Designing a nanobody against a CHC2 zinc finger protein

The surface this nanobody covers, on a CHC2 zinc finger domain-containing protein from Bacillaceae, consists of strands and loops bordered by helices. It mixes aromatic and aliphatic side chains with charged ones. All structures and binding outcomes here are computed, not measured, and may be mistaken.

Target: MYYPKEKINEAKAQFNLAVYIEQRTGSRAVRAGQGYFINPCPFCGHKNHFFVNEDKGLFRSFSPNCDYVSGDIITFIEKYEQVSRKEALYRFMEMVTSNMSKSI

Starting nanobody: DVQLVESGGGLVHPGGSLRLSCAASGRTDRIDIMGWFRQAPGKDREFVAAIGWRGGSAYYADSVQGRFTISRDNDKNSVYLQMNSLKPEDTAVYYCAAFDFTREDGDYYAKTYWGRGTQVTVSS

Computed backbone of the complex, before any changes:
Amino acid sequence: MYYPKEKINEAKAQFNLAVYIEQRTGSRAVRAGQGYFINPCPFCGHKNHFFVNEDKGLFRSFSPNCDYVSGDIITFIEKYEQVSRKEALYRFMEMVTSNMSKSI
Amino acid sequence: DVQLVESGGGLVHPGGSLRLSCAASGRTDRIDIMGWFRQAPGKDREFVAAIGWRGGSAYYADSVQGRFTISRDNDKNSVYLQMNSLKPEDTAVYYCAAFDFTREDGDYYAKTYWGRGTQVTVSS
């Protein structure tokens, strides 16, 4: 499925990455300044190194145990679900357009 | 860019206290979060504490919870780490870090700025 870059960027800007990670992984977001530490880390299971910036919709690991993984929601899906970037993009756009249609 | 300068390290006996300072300069308007990391010889750098640059809660590694307190003074562009009840295992070089999370044209950047570190030694 093809999506214009502008539509993708609009969806990213309105997406709550920390809430998604909590719901998808069961990890708990703990407020720290302008974002959240996610514990345990969704990738390695250790604590105190995976951070989500709330306003920018970006995450970053501070640990070599995760190879310092960082990115946006597309990168999270790609790495966590172990799918291609194309598939991750597809899943993201289907999720946000389906949710908007259902008015969840 | 951002420059970070740590100070306040030293030698203390077990059970003692130290207060570390980190002064930030340069493009500090883009910093989202500041924190402290530490590295003992032969070990990986590990997270200690973090605080939002413009407010919000502090967060701590389990190993220092209840003993260390991170704080900030935005008028001085500084963060601090009050370290109480120090143990020999707290011996390390302590690094201040600043994190800039930037999105440009739908692409992601993450940039981390590090200080040069300050030595903390906890020894009998």

Numbering runs sequentially along each chain, not by an antibody scheme. Each variant is made from, and compared with, the best design so far, called the working design. Substitutions are always in the binder.

1. Q: Could R30E+I33D strengthen binding? A: No, it likely weakens it. In CDR1, Arg30 only grazes target Lys56, while Ile33 rests against target Phe37 and Phe51. The variant cannot be placed reliably on the target. Carboxylate suits that aromatic patch poorly, though either substitution could be responsible.

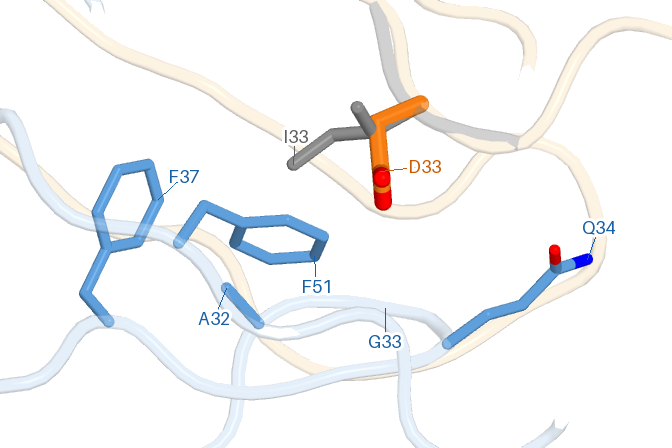
I33D, with the variant overlaid on the earlier pose, near target Phe37 and Phe51 (old side chain gray, new orange, target blue). The close-ups each come from a single predicted structure, whose polar contacts are dashed; the description keeps to bonds found in a majority of the models.

2. Q: Can the D107E variant out-bind the working design? A: No, the prediction is roughly a tie. Neither acid holds a lasting target contact from this CDR3 position, so the extra length apparently adds nothing here. Asp107 stays.

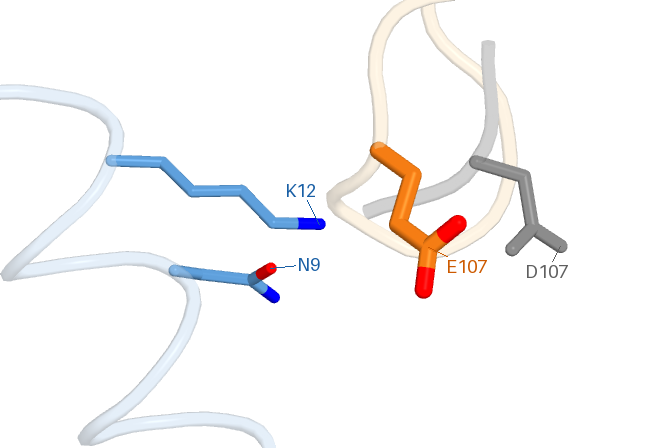
D107E with target Asn9 and Lys12.

3. Q: If we introduce M34V+F99L, should the binder improve? A: Yes, improvement is expected, and this becomes the working design. CDR1 position 34 makes no consistent target contact either way. In CDR3, Phe99 touches only target Phe62, whereas Leu99 also reaches Phe51 and Arg60. Binder Ile33, Phe101 and Ala110 gain contacts, while Asp100 and Gly106 lose polar links. Branched leucine may fit better, but the pair shares the credit.

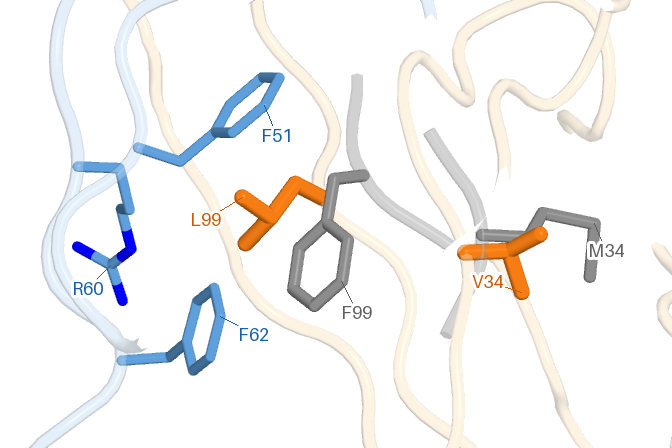
F99L and M34V with target Phe51, Arg60 and Phe62.

4. Q: Would I regret ordering R103I? A: No, predicted binding improves greatly, and Ile103 is kept. CDR3's Arg103 forms a salt bridge with target Asp72 and a hydrogen bond to the Lys56 backbone, but sits near the like charge of Lys12. Isoleucine retains only the contact with target Leu58, while binder Ile33 and Ala97 now reach target Phe62. Relief from repulsion plausibly outweighs the lost bonds.

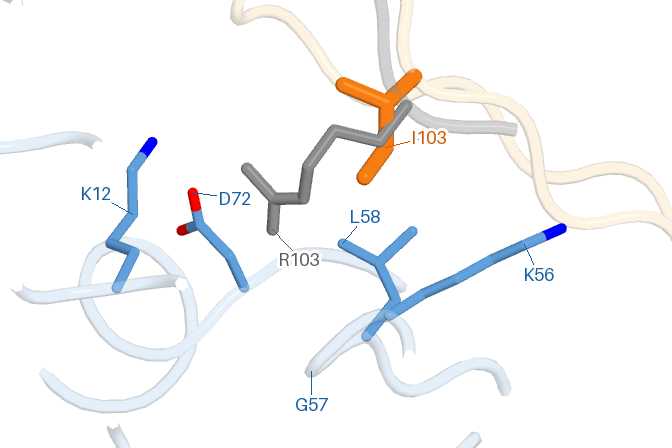
R103I with target Lys12, Lys56, Leu58 and Asp72.

5. Q: Could D32S+I33R+A50M+Y108H boost binding? A: No, it likely reduces it sharply, and no dependable pose emerges. The substitutions disturb Asp32's hydrogen bond to target Asn53, Ile33's nonpolar contacts, Ala50's fit against target Phe37 and Tyr108's against Leu58. Charge at position 33 is again a suspect, without being isolated.

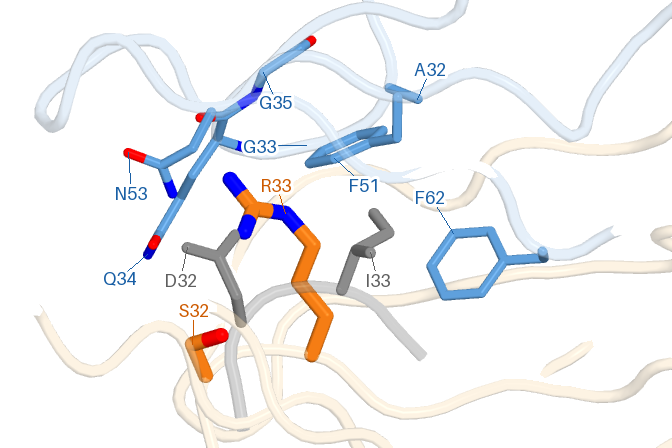
I33R and D32S with target Phe51, Asn53 and Phe62.

6. Q: Can the A58P+D107E variant out-bind the working design? A: No, it is predicted to fall short. Neither position engages the target consistently, yet binder Ile33 and Ala97 lose target Phe62. Since D107E was neutral earlier, proline's constraint on the CDR2 backbone is the likelier cause.

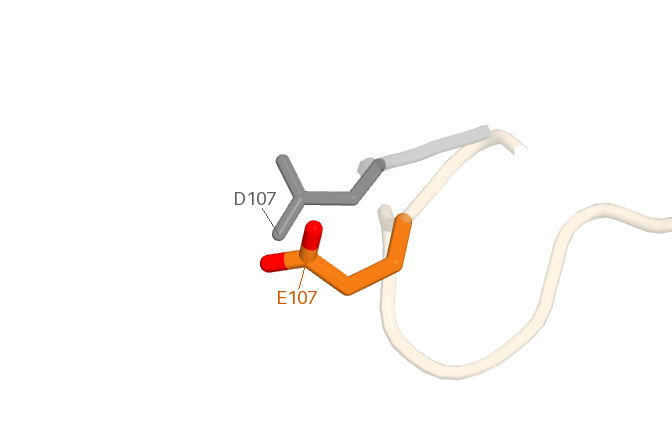
D107E, with no target residue close enough to draw.

7. Q: If we introduce A97L+L99D, should the binder improve? A: No, expect a steep decline. In CDR3, Leu97 touches target Phe62 just as alanine does. Asp99 loses target Phe51 and forms no salt bridge with neighboring Arg60, while binder Ile33, Phe101 and Thr112 each shed a contact. Burying an acid among aromatic rings may be costly, as may crowding position 97.

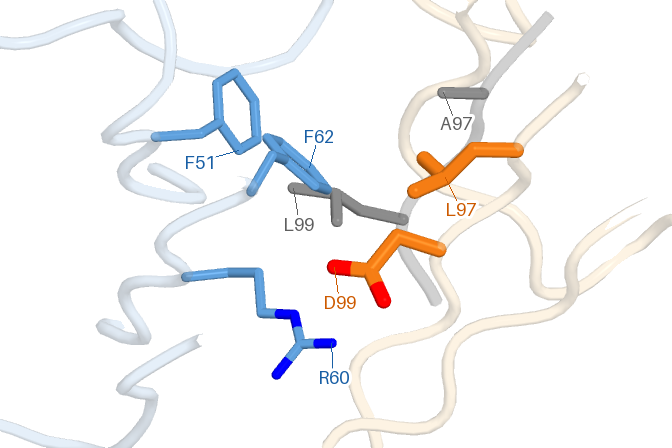
L99D and A97L with target Phe51, Arg60 and Phe62.

8. Q: Would I regret ordering F101W+Y108G+A110T+K111R? A: Probably; predicted binding gets much worse. Within CDR3, Trp101 keeps phenylalanine's packing partners, Thr110 adds hydrogen bonds to target Arg60 and Ser70, and position 111 stays peripheral. Gly108, however, gives up the ring that covers target Leu58, Ser70, Gly71 and Asp72. That loss may dominate, though binder Ile33, Ala50 and Tyr59 also lose contacts.

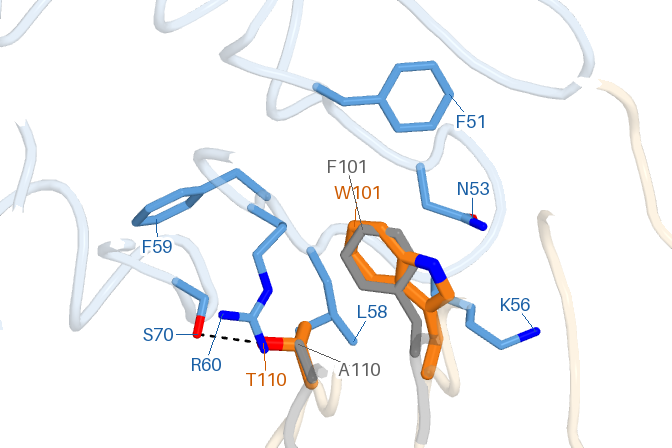
F101W and A110T with target Phe51, Leu58, Arg60 and Ser70.

9. Q: Could T102I+K111L strengthen binding? A: No, it likely weakens it greatly. CDR3's Thr102 and Lys111 merely brush target Leu58 and Arg60, respectively, and their nonpolar replacements find no stable partner. Binder Ile33, Ala97 and Trp114 all lose target Phe62, suggesting an indirect shift in fit.

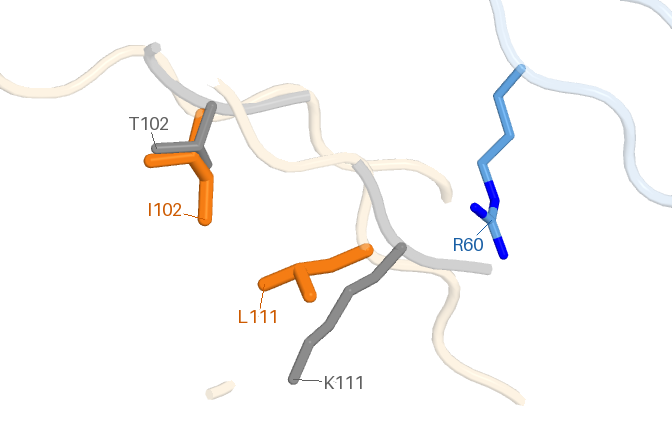
K111L and T102I with target Arg60.

10. Q: Can the T28I variant out-bind the working design? A: No, it falls far short in the prediction. This CDR1 position makes no lasting target contact with either side chain. Binder Phe101 gains packing against target Lys56, but Ile33, Ala97 and Trp114 again leave target Phe62. The contacts do not explain how the effect travels there.

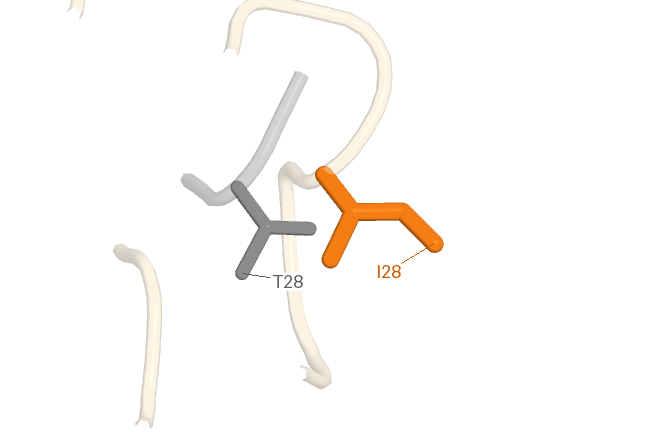
T28I, with no target residue near enough to show.

11. Q: If we introduce T112D, should the binder improve? A: No, expect a decline. CDR3's Thr112 hydrogen-bonds to target Arg60 and leans on Phe62 and Tyr68. Aspartate makes a salt bridge with Arg60 but loses Tyr68, and binder Ile33 and Ala97 lose target Phe62. Threonine's combination of hydroxyl and methyl seems to suit this partly aromatic spot better than a charge.

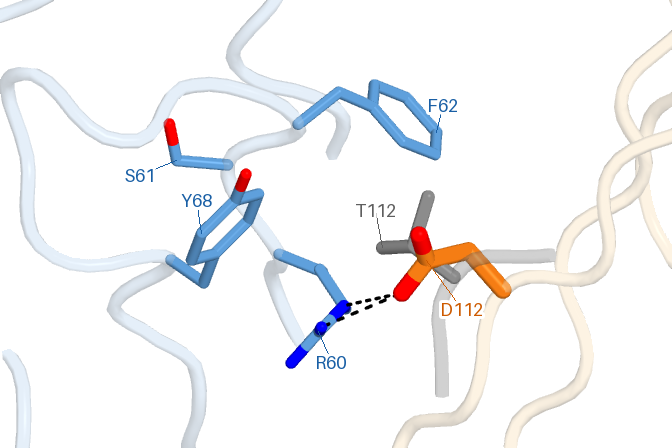
T112D with target Arg60, Phe62 and Tyr68.

12. Q: Would I regret ordering F101L+G106K? A: Probably; modelled binding worsens. CDR3's Phe101 spans target Phe51, Asn53, Leu58, Phe59 and Arg60, of which leucine keeps only Phe51 and Leu58. Lys106, like glycine, just skims target Lys5. Binder Ile33 gains target Phe37 but, with Ala97, loses Phe62. Leucine may underfill the site, although the added positive charge could also hurt.

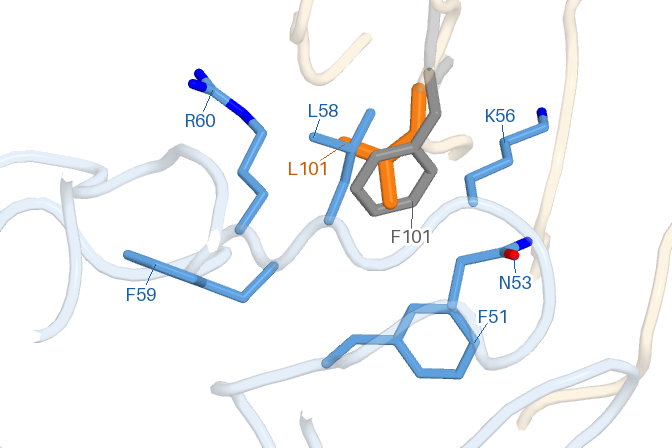
F101L with target Phe51, Asn53, Leu58, Phe59 and Arg60.

13. Q: Could T28I+T102W+D107E+Y108W boost binding? A: Yes, it likely does, and all are carried forward. Trp108 covers the same target residues as tyrosine, Leu58 and Ser70 through Asp72, with a broader ring. Glu107 now forms a salt bridge with target Lys5. Trp102 makes only glancing contact, Ile28 has no regular partner, and Phe101 loses its backbone hydrogen bond to target Lys56. Alone, T28I was strongly unfavorable and D107E neutral, so context may matter.

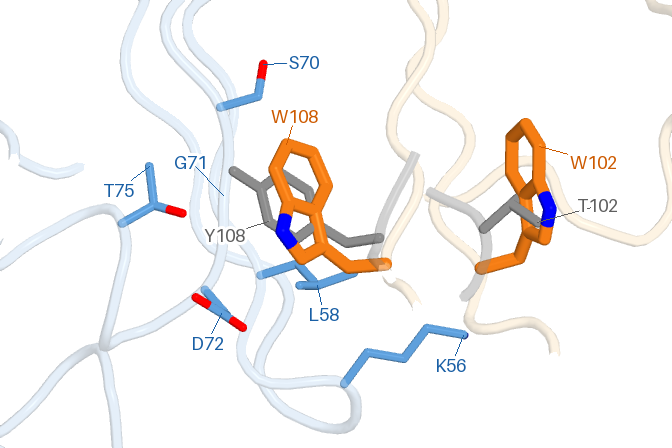
Y108W and T102W with target Lys56, Leu58, Ser70, Gly71 and Asp72.

14. Q: Can the I33L+Y59E+A110Y+K111Y variant out-bind the working design? A: No, it is predicted to fall far short, with no trustworthy pose. CDR2's Tyr59 lies against target Val30 and Phe37 and hydrogen-bonds to Asn39 and Asn48, a double role glutamate would struggle to fill. Reshaping Ile33 or adding rings beside target Arg60 could also be to blame.

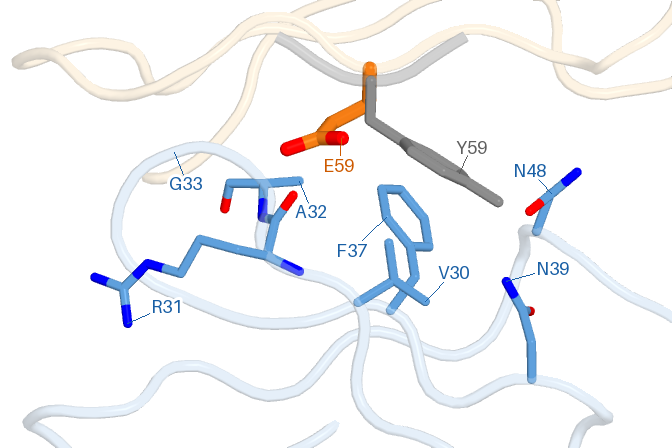
Y59E, with the variant overlaid on the earlier pose, near target Val30, Phe37, Asn39 and Asn48.

15. Q: If we introduce W108Y, should the binder improve? A: No, expect a large decline. Tyrosine keeps target Leu58 and Asp72 and picks up Lys12, but leaves Ser70 and Gly71. Binder Phe101 regains target Lys56, while Glu107's salt bridge, Ala110's backbone bond to Arg60 and Ala97's contact with Phe62 disappear. This isolates tryptophan's value in this background, where it may hold CDR3 in place.

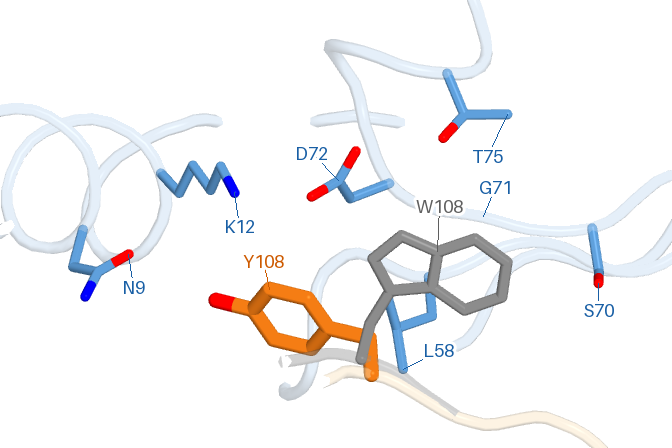
W108Y with target Lys12, Leu58, Ser70, Gly71 and Asp72.

16. Q: Would I regret ordering D32Y+S57Y+E107Q+T112Y? A: Probably; predicted binding is far worse, and the pose becomes uncertain. Bulky rings replace Asp32, Ser57 and Thr112, which hydrogen-bond to target Asn53, Gly33 (backbone to backbone) and Arg60, respectively. Gln107 lacks the charge that pairs with target Lys5. Crowding is plausible, but the causes cannot be separated.

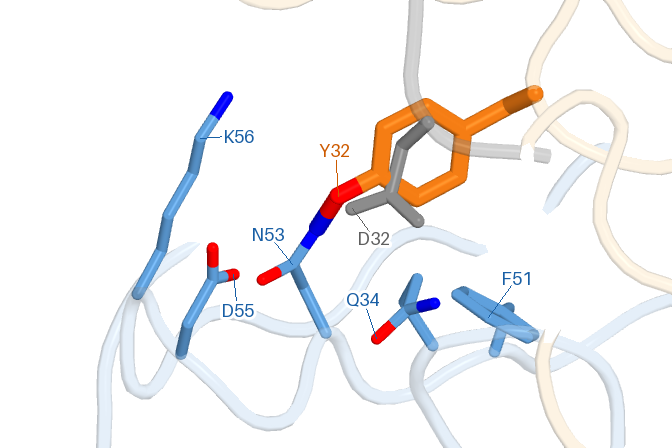
D32Y with target Phe51, Asn53 and Lys56.

The best design overall is variant 13, carrying T28I+M34V+F99L+T102W+R103I+D107E+Y108W. It has a confidently modelled interface and is predicted to bind far better than the start.

Final nanobody: DVQLVESGGGLVHPGGSLRLSCAASGRIDRIDIVGWFRQAPGKDREFVAAIGWRGGSAYYADSVQGRFTISRDNDKNSVYLQMNSLKPEDTAVYYCAALDFWIEDGEWYAKTYWGRGTQVTVSS

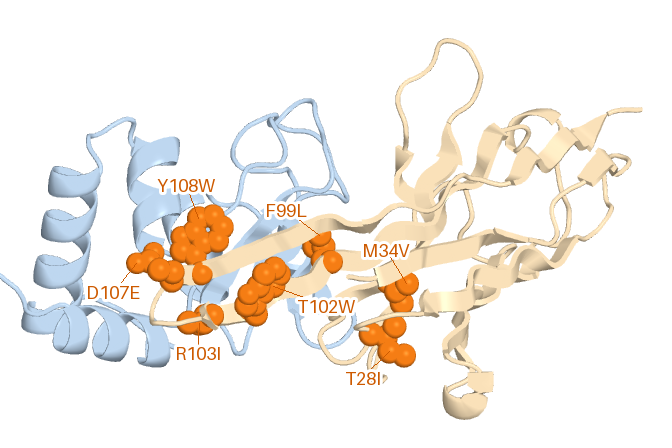
The whole final complex, target pale blue and binder pale orange, with side chains that differ from the start as orange spheres.

For this target, the predictions favor nonpolar cover over its Phe51 and Phe62, supplied by binder Ile33, Ala97, Leu99 and framework Phe37 and Trp114. They favor aromatic rings around target Leu58, with phenylalanine at binder position 101 and tryptophan at 108, and uncharged isoleucine over arginine at 103. Binder Tyr59 provides both packing and hydrogen bonds around target Phe37 and Asn48. The preferred design also keeps compact polar residues at 32, 57 and 112, a backbone bond from Ala110 to target Arg60, and glutamate at 107 facing target Lys5.

The predictions discourage positive charge near target Lys12 and trading Thr112's packing for a salt bridge. Less certainly, because other substitutions came along, they discourage charge at binder positions 33, 59 and 99, proline at 58, and shrinking the ring at 101. Lost contact with target Phe62 recurs among the weaker predicted binders, even when the substitution itself lies away from the interface.